Student: How does a binder grip a site made of exposed strand backbone and hydrophobic side chains, with charged residues around them? That is the problem a HutD family protein from Cohaesibacter poses for this nanobody.

Target: MREGAQSASAWHSEELSMKLLSAAGHRCMPWKNGKGETVEIAISPEGAALSEFDWRLSMASVTEPGPFSPFPGIARVLAIVSGGGLQLILSGREVRVERHGQAIAFSGTEMVTSVPFEGPVRDLNLMVREDRYLAAIERLSGEYEQTLAVAEGITFIVALSSCHVTDENTVYRLDPLDALRLDPGDPQVRLDGSGGRYEILVARIIETSSPMAGLPETN

Starting nanobody: QLQLVESGGGLVQAGGSLRLSCTASGFSAGMGWFRQGPGKEREFVASINNLSGITYYADSVKGRFTISRDNAKNTLYLQMNSLKSEDTAVYYCAAAYIVGGANAGEEDLYNYWGKGTRVTVSS

Modelled complex:
């Protein structure tokens, strides 16, 4: 457990929008069937049930072939954290999602079966209320410092290797599976691996504010 | 209801260039171009993640087509160079709530579609 004296001696409310979420603090939810677990990084509203959330960021450990649970009204974006990857069967088509590849996006109502390959697999899963949120997951890596702009909406940086995230005043050290939350209006940050290679996943969640956001087109 | 309006189609000779535009009535997580040639199924051409700027291309157009976006005008472009007769098609603009690079070419990702603009490449 890490306790910072900063919380007691200096309240700089302007910097509370950046939040370190350590891997040890993620809520672990073993599956009822005993075949895996889900680690919840963040959920909105806080404490929401799986049938009632607006958005949810989680990691799942997948060791055996099996179906995904359906989530009506939810859109999903999924990327590989560790292991070789997942072969997905989505409504009769196959998509391969690989450790160093890009994320897959799909409707929570799709019939999805996954088959892990090349060891136990862990994935990052972003779920959002469709029609209310825009969502994406992006993989970034490098050996040199990079700048990451804080866009409109919420950004989560999920470390896949040790790295530093720095703004003008603060250096956050992220160990693998730590996350950092950035909110709208936060300054851009710099990423580096302290002279080594680093890798992160960037999840972005943007609430649609337009009443003109349309219904899906019907044929 | 997001509306997409394509423009810029027309008749062009092989080897020529053409730029398509698609104006959107609102923001989306991703936008792309699909095309349907005579007697063919609709196929993916290119897409862009509006949140990151990452682009994706079908193999048949890589190096010849460039997708881009003007954030201020909420307009998507497709610059088509070195056009071939097999590029003759109706080109459709499409938009999605969510984006994944592994399946950026799947039509089912795209929630909104324009009416299309015709491109004819003469030999």

Tutor: It must satisfy polar groups while covering greasy ones. The starting binder's long CDR3 loop pairs with the backbone of target A103 and A135, and its E106 forms a salt bridge with target R93. Numbering is sequential along each chain, not by an antibody scheme. All structures and binding outcomes here are computed, not measured.

Student: What does the binder mutation I98W do?

Tutor: It is expected to hurt badly. I98 nestles among target A75, V77, A105 and F106, whereas the tryptophan design cannot be placed reliably. The indole is probably too large for that space.

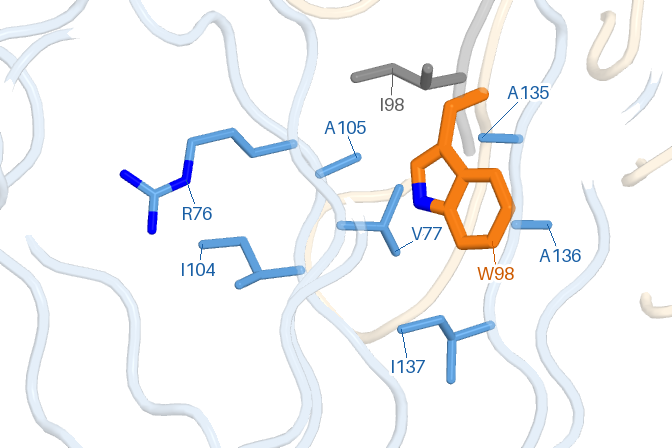
I98W laid onto the earlier pose, with the old side chain gray, the new one orange, and target residues including V77, A105 and A135 blue. Only one of the repeated predictions is pictured each time, with dashes for its possible hydrogen bonds; a bond that most other predictions lack is treated as absent in the text.

Student: And N103Y?

Tutor: The calculation strongly disfavors it. Binder N103 rests against target I104 and hydrogen-bonds to the backbone of target A105. Tyrosine yields no trustworthy pose, perhaps because its ring cannot reproduce that short polar reach.

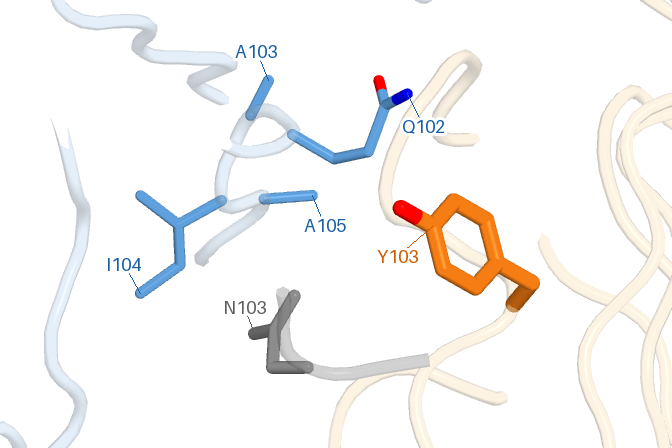
N103Y overlaid on the earlier pose, beside target I104 and A105.

Student: What about Y97R?

Tutor: That is a far better predicted binder, and becomes the incumbent, the design that further mutations build on. Tyrosine hydrogen-bonds to target D131. Arginine instead bonds to target T208 and the backbone of E130 and Y133, while keeping the packing against D131 and L134 and the backbone pairing with A135. Its long reach and multiple donors plausibly suit these acceptors.

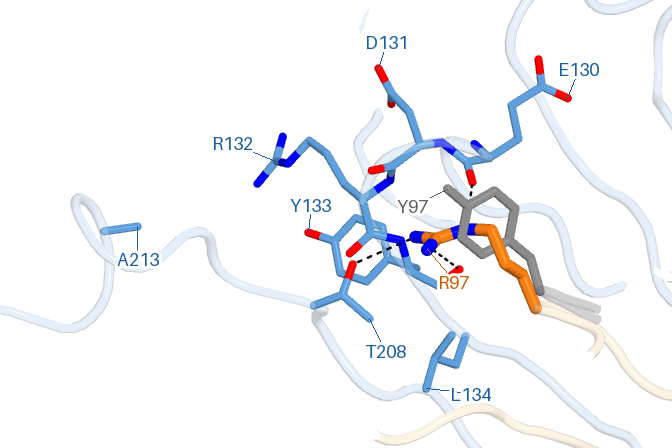
Y97R with target E130, D131, Y133, L134 and T208.

Student: With R97 in place, how does L51F fare?

Tutor: It is expected to help, and is carried forward. Leucine touches target R204 and I206; phenylalanine covers A136 as well. The broad ring seems to fit this strand surface more fully.

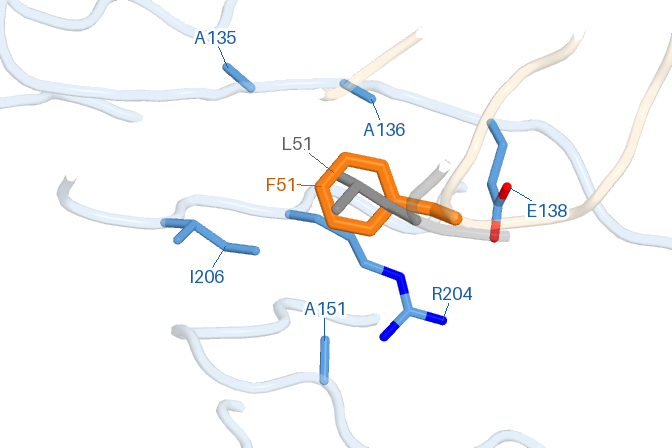
L51F near target A136, R204 and I206.

Student: What happens with R97L?

Tutor: Predicted binding is much poorer. Leucine lies against target D131 and L134 and retains the A135 backbone bond, but the bonds to E130, Y133 and T208 vanish. Packing apparently cannot replace them.

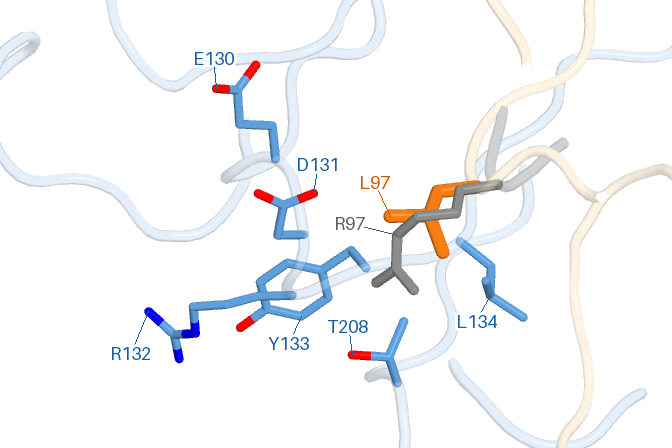
R97L among target E130, D131, Y133, L134 and T208.

Student: And G101R?

Tutor: It is heavily disfavored. Binder G101 pairs its backbone with target A103, and with arginine no dependable binding arrangement emerges. That leaves no new contacts to explain the loss.

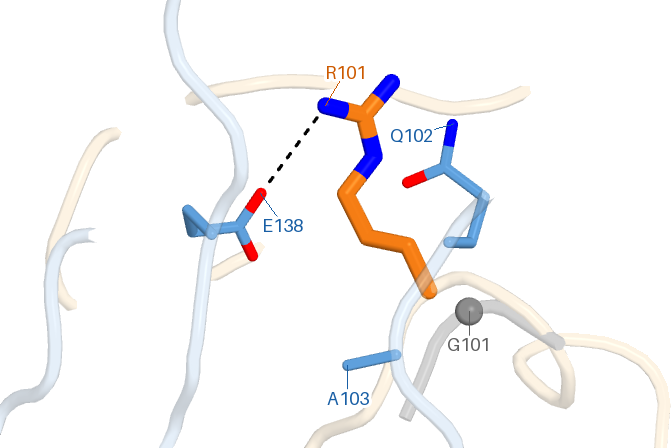
G101R beside target Q102, A103 and E138.

Student: How does A102L compare?

Tutor: The calculation is about neutral, so the incumbent keeps alanine. Both residues touch target I104 and pair with the A103 backbone. Leucine also reaches target V95, V97 and Q102, with no evident benefit.

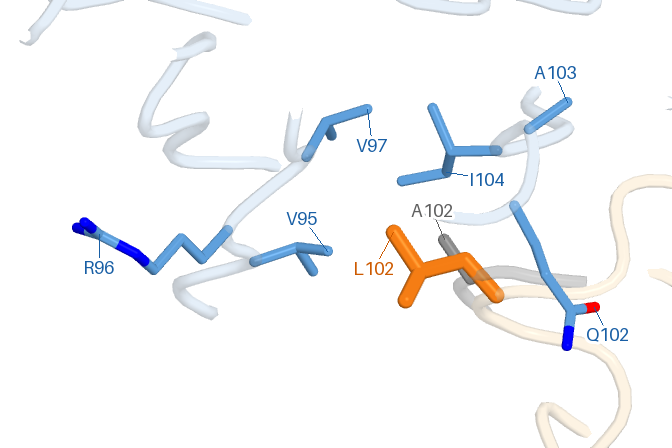
A102L with target V95, V97, Q102 and I104.

Student: And A102V at the same spot?

Tutor: That is expected to hurt. Valine keeps the backbone bond and touches target V95, Q102 and A103, but leaves I104, while binder E106 stops packing against target R93. Since leucine is tolerated, branching close to the backbone is a likelier cause than size.

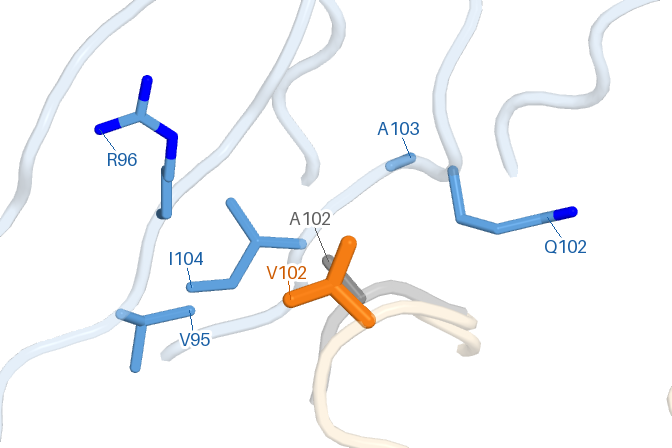
A102V near target V95, Q102, A103 and I104.

Student: What does G100R give?

Tutor: A much poorer predicted binder. Glycine only grazes target A103, I104 and A105, and the arginine design has no convincing placement. The loop may need glycine's small size or its unusual backbone angles here.

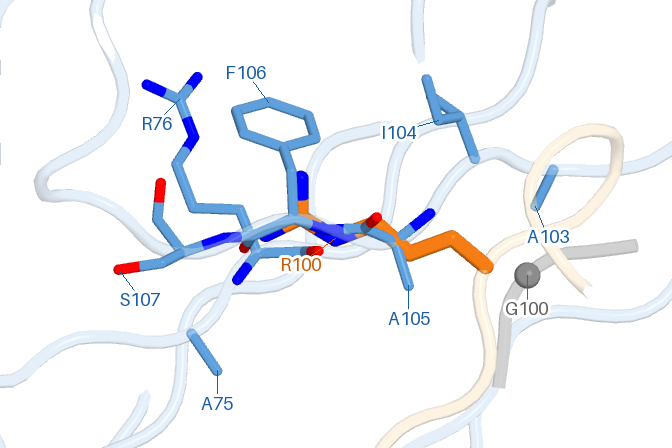
G100R laid onto the earlier pose, by target A103, I104 and A105.

Student: What about G101I?

Tutor: Predicted binding is essentially unchanged, and glycine stays. Isoleucine preserves the backbone bond to target A103 and adds contact with target Q102 and E138. Binder A102 trades target I104 for Q102, while binder I98 and E106 lose packing against target A105 and R93, respectively. Gains and losses may cancel, and arginine's trouble here is evidently more than just having a side chain.

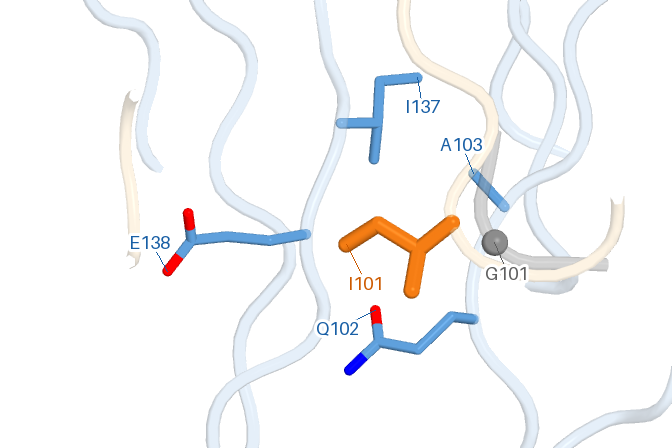
G101I next to target Q102, A103 and E138.

Student: How does R97Y do, now that the binder has F51?

Tutor: Returning to tyrosine is strongly disfavored. Contact with target L134 and the A135 backbone survives, but the bonds to E130, Y133 and T208 go, and the binder shifts its position.

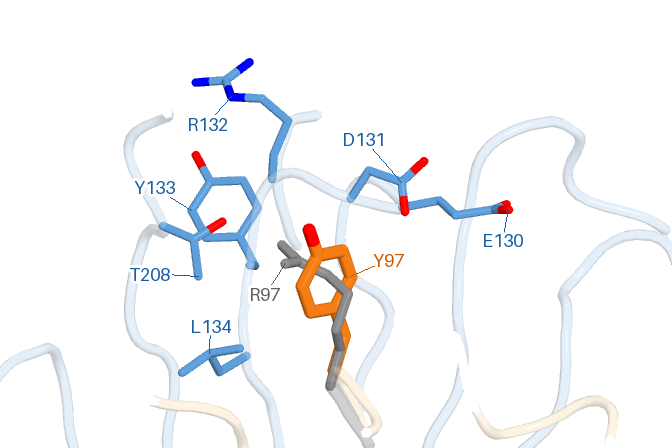
R97Y with target E130, Y133, L134 and T208.

Student: And R97V?

Tutor: It too is expected to hurt greatly. Valine holds on to target L134 and A135 but lacks arginine's side-chain hydrogen bonds. Elsewhere, binder F51 gains contact with target L134 and A135, and binder F27 loses target I206.

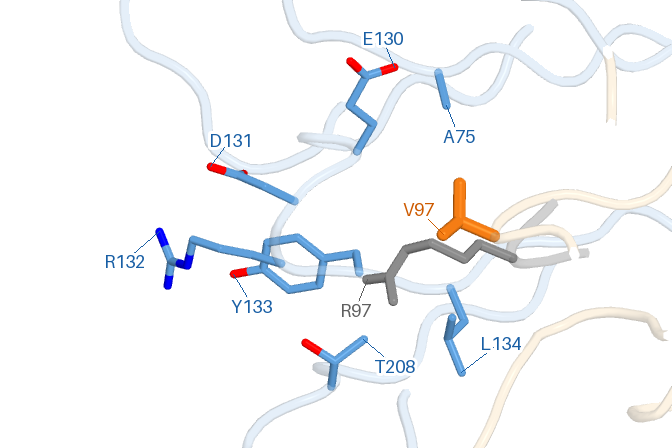
R97V beside target E130, Y133, L134 and T208.

Student: What of R97F?

Tutor: This design falls far below the incumbent in predicted binding. Phenylalanine also keeps the contacts with target L134 and A135, yet its ring offers no donors for E130, Y133 or T208. Those missing bonds are the likely common thread at this position.

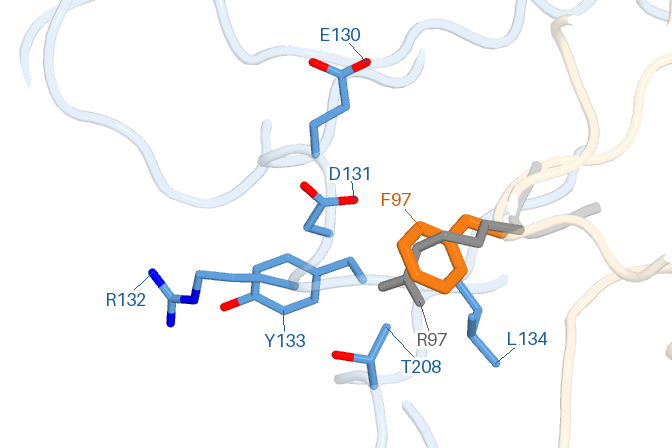
R97F near target E130, Y133, L134 and T208.

Student: Outside that loop, what does A29G do?

Tutor: The calculation disfavors it sharply. Alanine just brushes target L134 and A135; glycine brushes only L134, and the binder settles differently. Such light contacts hardly explain so large an effect, though glycine might loosen the binder's CDR1 loop.

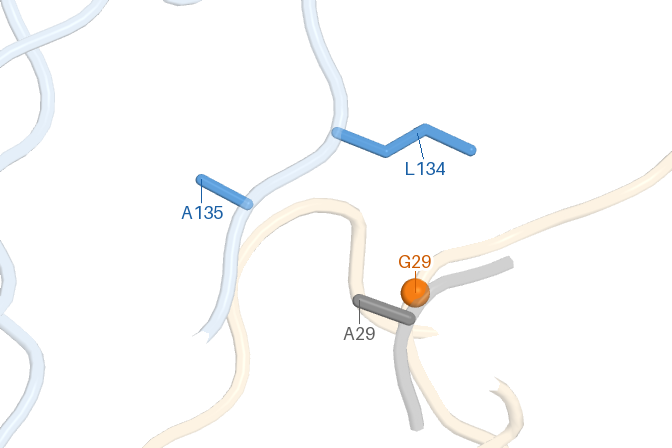
A29G beside target L134 and A135.

Student: And V99F?

Tutor: It is favored, and joins the incumbent. Valine and phenylalanine make the same backbone hydrogen bond with target A135, so the contacts do not account for the gain.

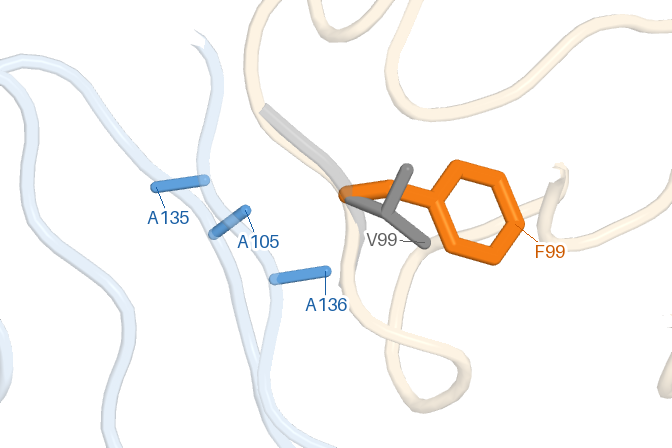
V99F with target A105, A135 and A136.

Student: How about I54S?

Tutor: It makes a better predicted binder and is kept. Isoleucine scarcely reaches target Q102, E138 and L140, whereas serine hydrogen-bonds to E138. A small hydroxyl probably suits that carboxylate better than a hydrocarbon does. Binder D108 also gains a salt bridge with target R93, which may contribute.

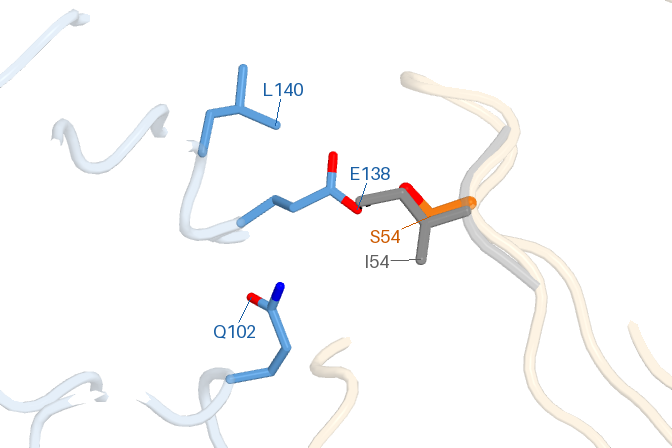
I54S near target Q102, E138 and L140.

Student: Which design ranks highest overall?

Tutor: The one carrying L51F, I54S, Y97R and V99F. It is a far better predicted binder than the start, with a confidently modelled interface.

Its sequence: QLQLVESGGGLVQAGGSLRLSCTASGFSAGMGWFRQGPGKEREFVASINNFSGSTYYADSVKGRFTISRDNAKNTLYLQMNSLKSEDTAVYYCAAARIFGGANAGEEDLYNYWGKGTRVTVSS

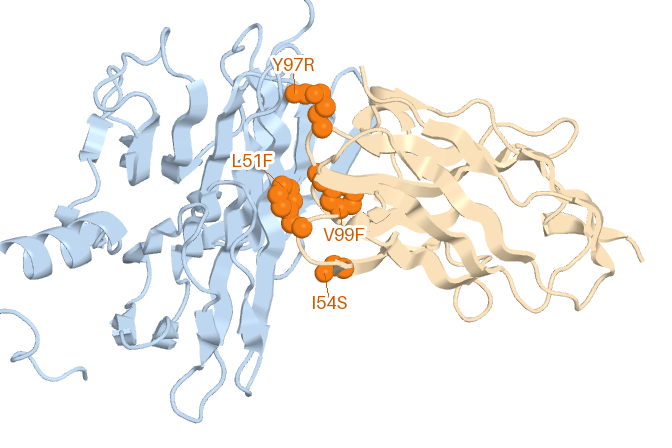
The whole final complex, with the target pale blue, the binder pale orange, and side chains that differ from the start as orange spheres.

Student: So what does this target want from a binder?

Tutor: The predictions favor a loop that pairs backbone to backbone, binder 97 and 99 with target A135, and binder 101 and 102 with target A103. At binder 97 they prefer arginine, bonding to target E130, Y133 and T208, over every aromatic or aliphatic alternative tried. Along the rest of the loop they favor a mid-sized hydrophobe like I98, phenylalanine over valine at 99, glycine at 100 and a compact polar residue like N103.

Around that core, the preferred model sets the binder's aromatic F27 and F51 on the target surface formed by L134, A136, R204 and I206. The binder's small hydroxyls, S52 and S54, meet target E138, and its acidic E106 and D108 meet target R93.

Isoleucine at binder 101 and leucine at 102 are tolerated without predicted gain. The calculations argue against tryptophan at 98, tyrosine at 103, arginine at 100 or 101, valine at 102 and glycine at 29.